# Editing an antibody against the acetolactate synthase 2 small subunit

The target is the acetolactate synthase 2 small subunit: MKTKQYNFMIKAYYRLGVLERMLRVIRHRGGYIHQMQMAESGAETLELSLTLSTERPPELLQAQLNKLVDVITTEIAPK

The starting antibody Fv, with heavy (HC) and light (LC) chains each numbered sequentially: VH: EVQLVESGPGLVKPSETLSLTCTVSRFSIKYQAMTWIRQPPGKGLEWIGGINSIGNIYYSSWAKSRVTISVDTSKNQFSLKLSSVTAADTAVYYCARINPFPTLNSDPLDLWGQGTLVTVSS VL: DIQMTQSPSSLSASVGDRVTITCQSIKSSERVFLGWYQQKPGKAPKLLIYEATNLQSGVPSRFSGSGSGTDFTLTISSLQPEDFATYYCAGIIYKRLLLTFGQGTKVEIK

Predicted structure:
Amino acid sequence: MKTKQYNFMIKAYYRLGVLERMLRVIRHRGGYIHQMQMAESGAETLELSLTLSTERPPELLQAQLNKLVDVITTEIAPK
Amino acid sequence: EVQLVESGPGLVKPSETLSLTCTVSRFSIKYQAMTWIRQPPGKGLEWIGGINSIGNIYYSSWAKSRVTISVDTSKNQFSLKLSSVTAADTAVYYCARINPFPTLNSDPLDLWGQGTLVTVSS
Amino acid sequence: DIQMTQSPSSLSASVGDRVTITCQSIKSSERVFLGWYQQKPGKAPKLLIYEATNLQSGVPSRFSGSGSGTDFTLTISSLQPEDFATYYCAGIIYKRLLLTFGQGTKVEIK
């Protein structure tokens, strides 16, 4: 099994349920989370750093995350 | 060490097309927000346009009619073409990576190239 | 496009003075994030303050940012000789990568 890991960075408004909604999208789109770090920003936002593996193109997950109303931007780096 | 290096001709004749390339080392531009900014001599910084992390290209209102921004992910290059130049287009041109995630210490957080002067002169 | 109005356009101050630079943006329906940059002659701009109030790593603590919404301030609490430079505010909307700079403030040491 060839499963590549990627570092996802997500910036979002810090509103009730936003973390759960992001994690739900990741799970439903075939992402397996290995590490996660969240930090509140001083601008009423959060930053989420995830190391995840997926067998699908990671840009598809990125696009789905960006459709969430509270998500401001999502970036990816290969691991 | 992460580097962004602008390259292109230093002198361009009026009415011609200015072409610049930003070559990026040590990280892939494929999933990164990249932008072009210019600064006429003795004047302020002026945003030209850029590409966001999912590949959509945006231009400032003045740039839409004359500017084409492109990427070549296989060469890790981010490019600018500005058509029909005049003396008003004389400026130092910068490429830059914009990092929206400063709290989690993404490396590097905010990077600018050193800039390249382009002079439009007949 | 975002409109950013920065004032003053220039100022002169002595070493040790408190310096205040202001920036005003037009209200936007999308979130505008505000940064402050320092630029010395012949160099690319250097980020000082991100998201209006947060000090960038490696920047001296005499720099601070304040404000929210549409009105923002950069303060240098005790001006040093190395602080003569031009300062820019910059507003960004990340989702559409819209970026605008203020007109700049030239700080001269006298």

All structures and binding changes here are computed rather than measured, reflecting how a prediction rates each variant's interface.

## Round 1: What follows from LC Y to E at position 94 and K to I at position 95?

A large predicted loss against the starting design, our first reference. In CDR-L3, Y94 rests against target I72 and T73, while K95 hydrogen-bonds to the backbone of target V71. The variant cannot be placed reliably, but losing both an aromatic surface and a side-chain hydrogen-bond donor is a plausible cause.

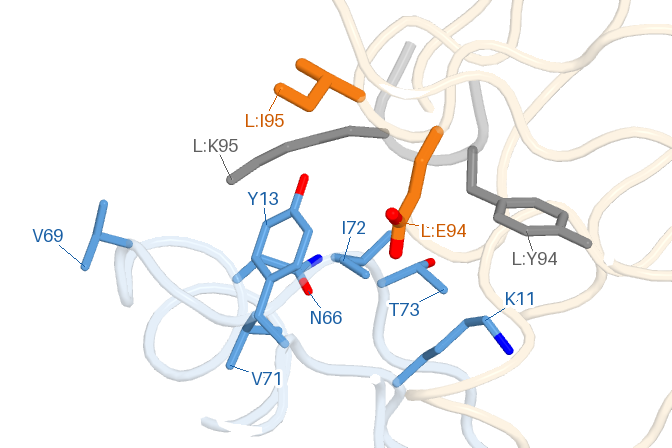
LC Y to E at position 94 and K to I at position 95 are overlaid on the reference pose, with old side chains gray, new ones orange and target residues, including V71, I72 and T73, blue. These views use one predicted model apiece and draw its polar contacts as dashes; the discussion ignores those that don't recur across predictions.

## Round 2: What about HC F to Y at position 101, L to N at position 104 and S to T at position 106?

The modelled interface deteriorates sharply. In CDR-H3, F101 nestles among target M9, I10, K11, E47, T73 and E75, and L104 covers target Q37, A39 and E47 through S49. HC S106 has no consistent contact. Added polarity may disturb that packing, though the new pose is too uncertain to tell.

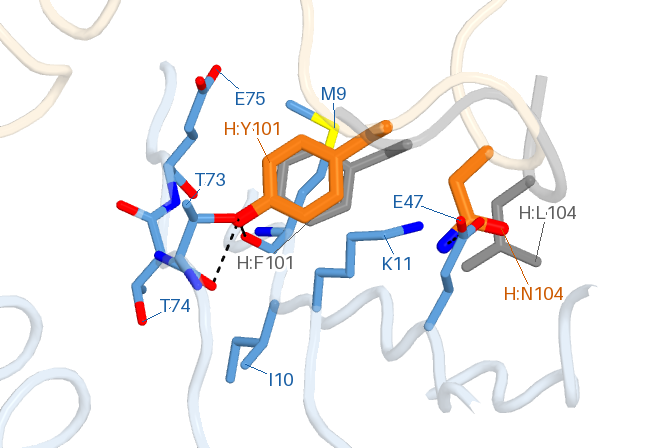
HC F to Y at position 101 and L to N at position 104 appear with target M9, K11 and E47.

## Round 3: How do HC I to T at position 98 and LC Y to D at position 94 fare?

They bring a large predicted loss. HC I98, in CDR-H3, only grazes target E75, whereas LC Y94 again trades its ring beside target I72 for an acid. That makes the LC edit a suspect, although it is not isolated and no dependable pose emerges.

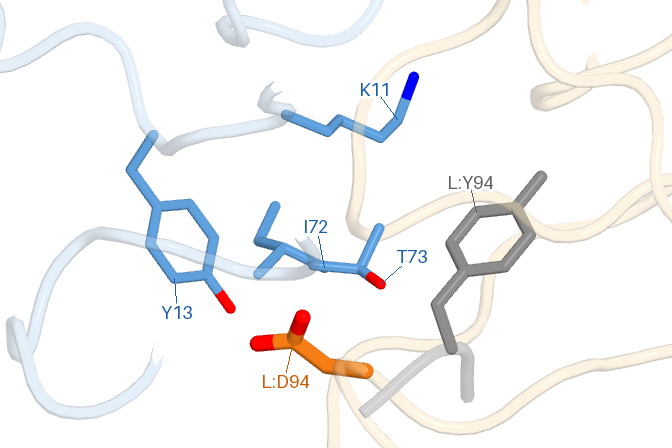
LC Y to D at position 94 is overlaid on the reference pose near target I72 and T73.

## Round 4: What comes of HC Y to W at position 31, HC S to Y at position 53 and LC F to Y at position 33?

The predicted loss is steep. HC Y31 (CDR-H1) hydrogen-bonds to target E59, HC S53 (CDR-H2) bonds to target Q62 and the T74 backbone, and LC F33 (CDR-L1) leans on target K11 and I72. Every replacement is larger, so crowding could explain why the variant finds no clear placement.

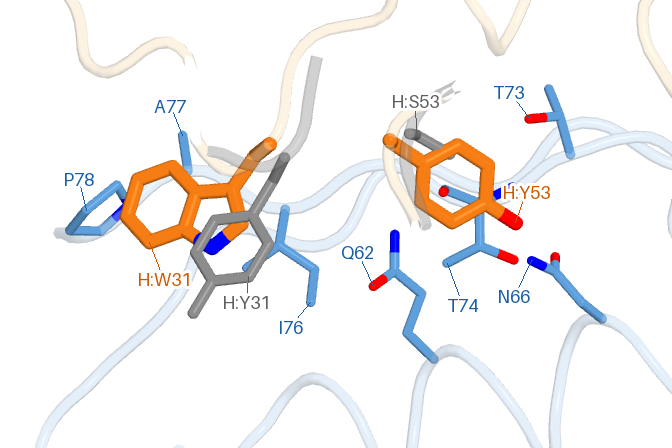
HC S to Y at position 53 and Y to W at position 31 are overlaid on the reference pose near target Q62, T74 and I76.

## Round 5: What does HC P to V at position 102 do?

The modelled interface holds about level, and the edit is not kept. HC P102, in CDR-H3, merely brushes target K11 and E47. Valine, which has the backbone NH that proline lacks, makes a backbone hydrogen bond to E47. LC R31 also gains one to target Y13, but HC T103 loses a bond to E47, perhaps cancelling the benefit.

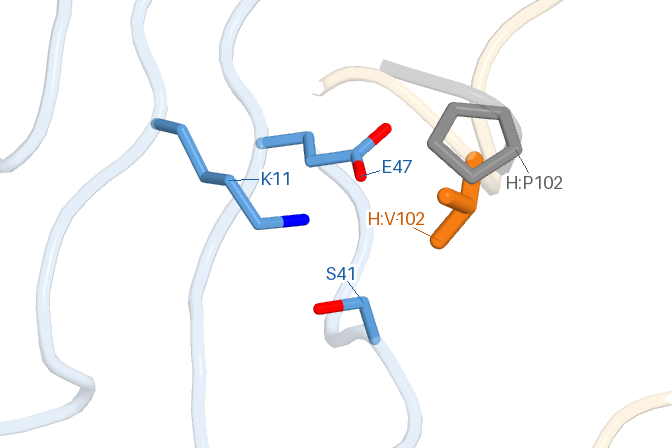
HC P to V at position 102 appears with target K11, S41 and E47.

## Round 6: What about HC P to R at position 100 with LC E to L at position 51?

The modelled interface deteriorates greatly, leaving the pose unresolved. Both original residues hold target K11: P100 (CDR-H3) through a backbone hydrogen bond, E51 (CDR-L2) through a salt bridge. Removing the acid while adding a positive charge probably makes the site less welcoming to that lysine.

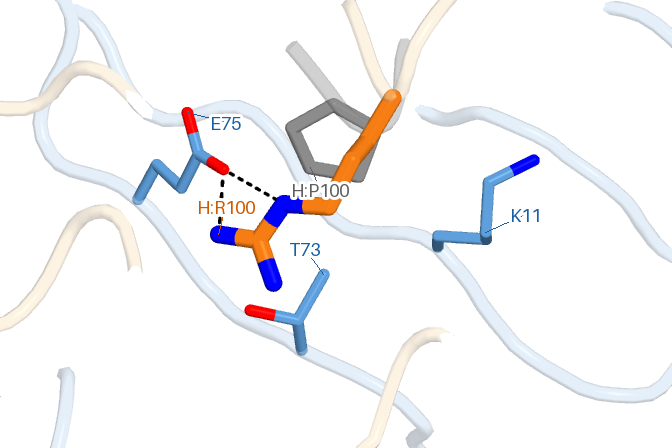
HC P to R at position 100 appears with target K11, T73 and E75.

## Round 7: How do HC P to D at position 100, HC L to K at position 104 and LC K to W at position 95 fare?

The result is a large predicted loss. Charges replace HC P100, which lies against target T73 and E75, and HC L104, which covers the patch around target A39. LC K95's bond to target V71 is also at stake. Aspartate might repel E75, but without a trustworthy pose this remains a guess.

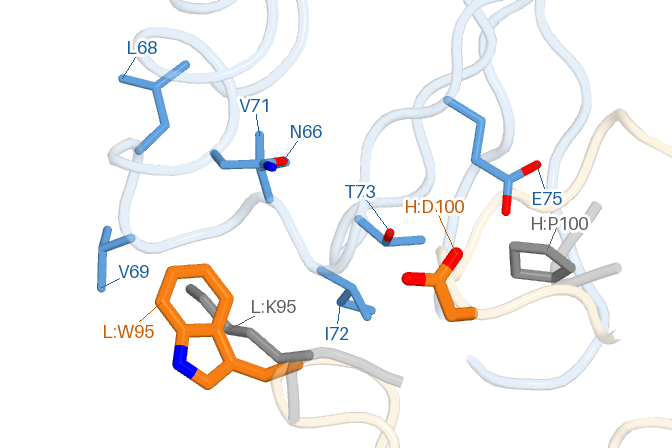
LC K to W at position 95 and HC P to D at position 100 are overlaid on the reference pose near target V71, T73 and E75.

## Round 8: What follows from HC P to V at position 102 plus T to F at position 103?

A predicted loss. HC V102 again bonds to target E47. HC F103 keeps threonine's backbone bond to E47, lacks its side-chain bond and reaches target S41. Since valine alone is about neutral, phenylalanine seems costly in this pairing. The contacts leave the reason unclear, as that side-chain bond also disappears in round 5.

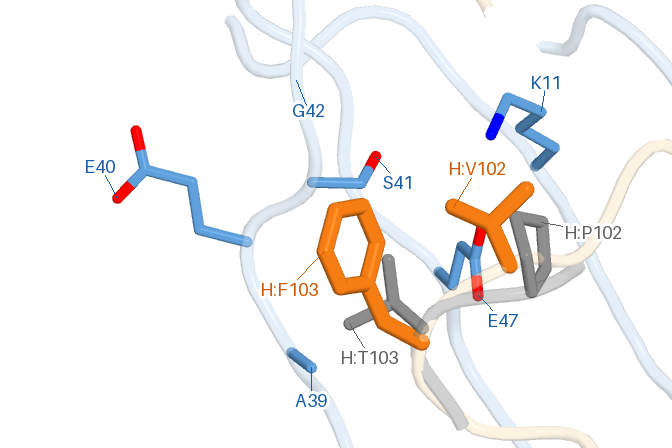
HC T to F at position 103 and P to V at position 102 appear with target S41 and E47.

## Round 9: What comes of HC Y to K at position 31, I to L at position 54 and T to W at position 103?

The modelled interface deteriorates severely. In the reference, HC Y31 meets target E59 and I76, HC I54 (CDR-H2) touches target Q62, and HC T103 bonds to target E47. Tryptophan may be too bulky, but three edits and an uncertain pose prevent assigning blame.

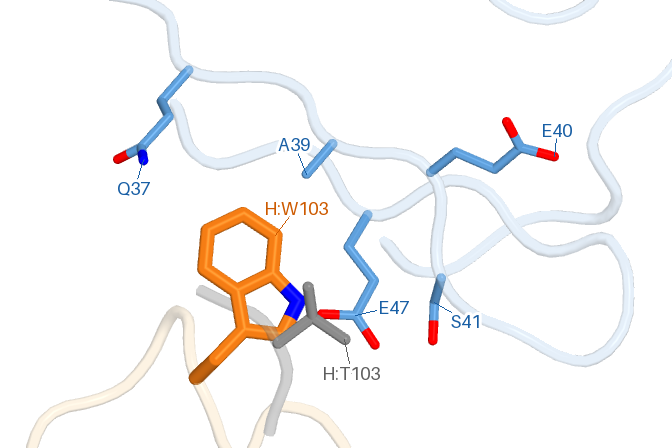
HC T to W at position 103 appears with target A39, S41 and E47.

## Round 10: What do HC S to R at position 53 and F to V at position 101 do?

They produce a heavy predicted loss, with no reliable placement. Valine probably cannot span the surface from target M9 to E75 that HC F101 covers. Arginine, meanwhile, may not fit where little HC S53 bonds to the target's T74 backbone.

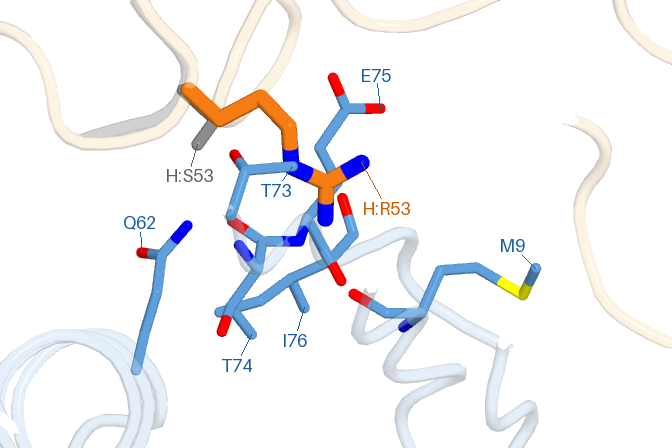
HC S to R at position 53 is overlaid on the reference pose near target Q62, T74 and E75.

## Round 11: What about HC F to L at position 101 with LC R to G at position 31?

This pair gives a predicted loss. Leucine stays hydrophobic but lacks the ring lying across target M9, I10 and K11. Glycine removes the CDR-L1 side chain that rests on target Y13 and bonds to the A43 backbone. Either could matter, and the new pose is in doubt.

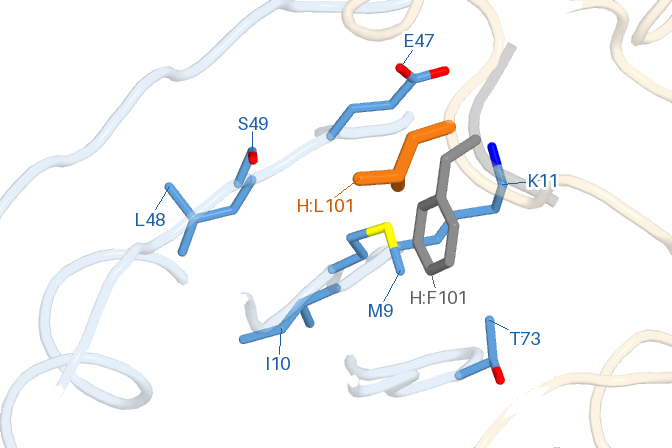
HC F to L at position 101 appears with target M9, I10, K11 and E47.

## Round 12: How do HC T to F at position 103 and L to F at position 104 fare?

The prediction is essentially unchanged, so the reference stays. Both backbone bonds to target E47 survive, with HC F103 against target A39 and S41 and HC F104 reaching target M38. HC N105 gains contact with target M9, while HC P100 loses target E75. Extra packing may offset the cost seen in round 8.

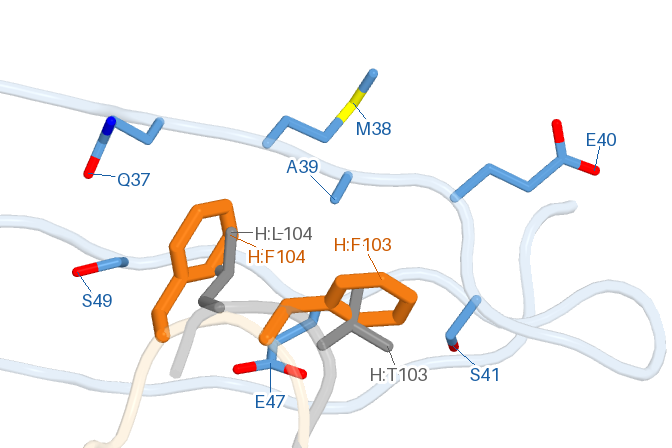
HC T to F at position 103 and L to F at position 104 appear with target M38, A39 and E47.

## Round 13: What does HC Q to R at position 32 do?

It delivers a large predicted gain and becomes the reference. Glutamine and arginine at this CDR-H1 position both hydrogen-bond to the backbone of target I76, so the contacts do not explain the jump. One possibility is that positive charge suits the neighbouring target E75.

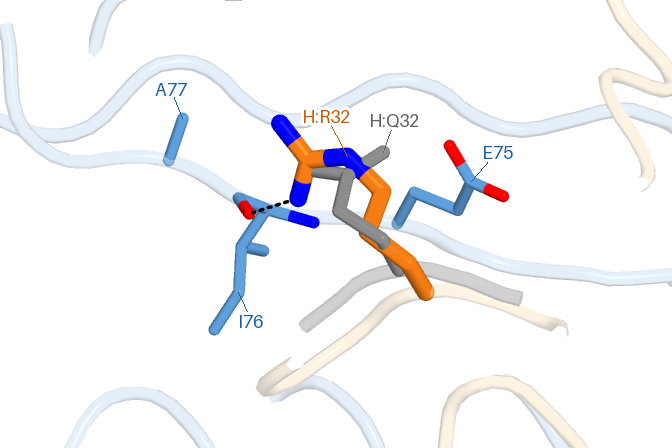
HC Q to R at position 32 appears with target E75, I76 and A77.

## Round 14: What comes of HC I to L at position 54 and T to K at position 103?

The modelled interface improves, and both edits join HC R32 in the reference. HC L54 keeps contact with target Q62 and adds N66 on the same helix. HC K103 gives up target A39 and the side-chain bond to E47, but lies along S41 and E47 with the backbone bond intact. LC E51 gains a hydrogen bond to target S41. Wider helix contact or lysine's charge near an acid could be responsible.

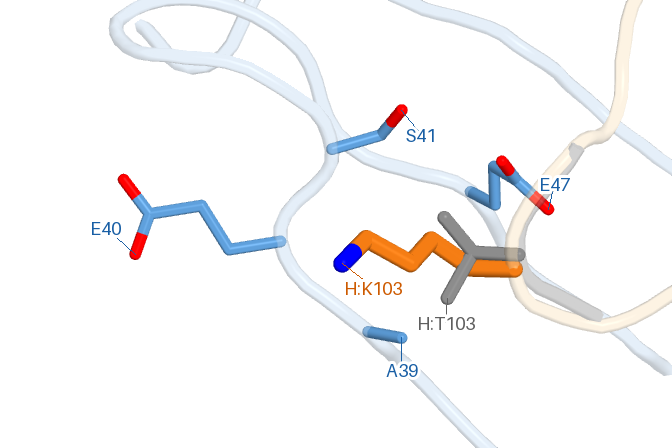
HC T to K at position 103 appears with target A39, S41 and E47.

## Round 15: What follows from HC Y to D at position 31, HC N to S at position 105 and LC R to K at position 31?

A predicted gain, and all three edits are kept. LC K31 stays against target Y13, adding a backbone bond to it and contact with target T45. HC S105, in CDR-H3, remains peripheral. HC D31 still touches target I76 but swaps a hydrogen bond to target E59 for a like-charge encounter.

Elsewhere, HC R32 settles against target E75. However, HC S53 and LC K95 lose some hydrogen bonds, and HC D107 and LC E51 approach the target acids E75 and E47, respectively. These mixed changes do not clearly explain the gain.

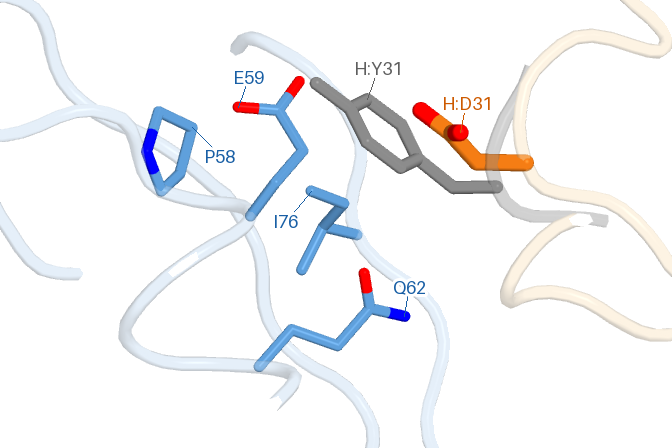
HC Y to D at position 31 appears with target E59, Q62 and I76.

## What does this target want from a binder?

The best design comes from round 15, a large predicted gain over the start. It carries HC D31, R32, L54, K103 and S105, plus LC K31.

Its sequence is: VH: EVQLVESGPGLVKPSETLSLTCTVSRFSIKDRAMTWIRQPPGKGLEWIGGINSLGNIYYSSWAKSRVTISVDTSKNQFSLKLSSVTAADTAVYYCARINPFPKLSSDPLDLWGQGTLVTVSS VL: DIQMTQSPSSLSASVGDRVTITCQSIKSSEKVFLGWYQQKPGKAPKLLIYEATNLQSGVPSRFSGSGSGTDFTLTISSLQPEDFATYYCAGIIYKRLLLTFGQGTKVEIK

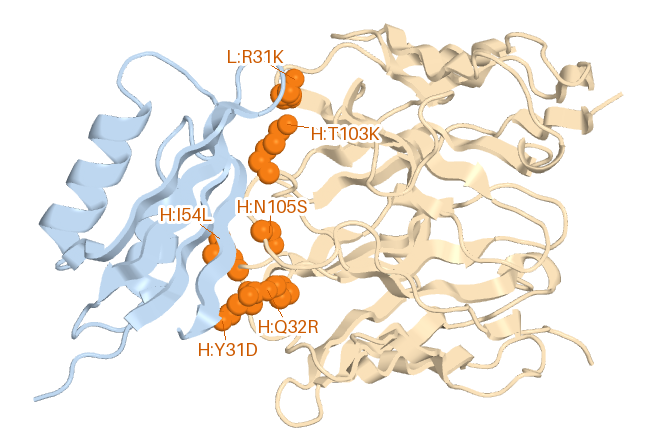
The final complex shows the target in pale blue and the binder in pale orange, with side chains that differ from the start as orange spheres.

The predictions favor a hydrophobic CDR-H3 across the target's strands: phenylalanine at HC 101, leucine at HC 104 (phenylalanine is tolerated alongside F103), and backbone bonds from HC 103 and 104 to target E47.

Around that core, they favor positive side chains near target acids. Arginine at HC 32 is the only edit to give a predicted gain alone. In the final model, it and HC R97 form salt bridges with target E75, HC K30 pairs with target E59, and HC K103 lies against E47. Leucine at HC 54 and lysine at LC 31 extend the contacts, though their credit is shared.

The predictions also favor keeping HC P100 and LC E51 around target K11, small HC S53, aromatic LC F33 and Y94 over target I72, and LC K95 beside target V71. That evidence comes from combined edits, so the cautions are tentative: avoid acids at LC 94, bulk at HC 53, charge at HC 100, smaller side chains at HC 101 and polar ones at HC 104.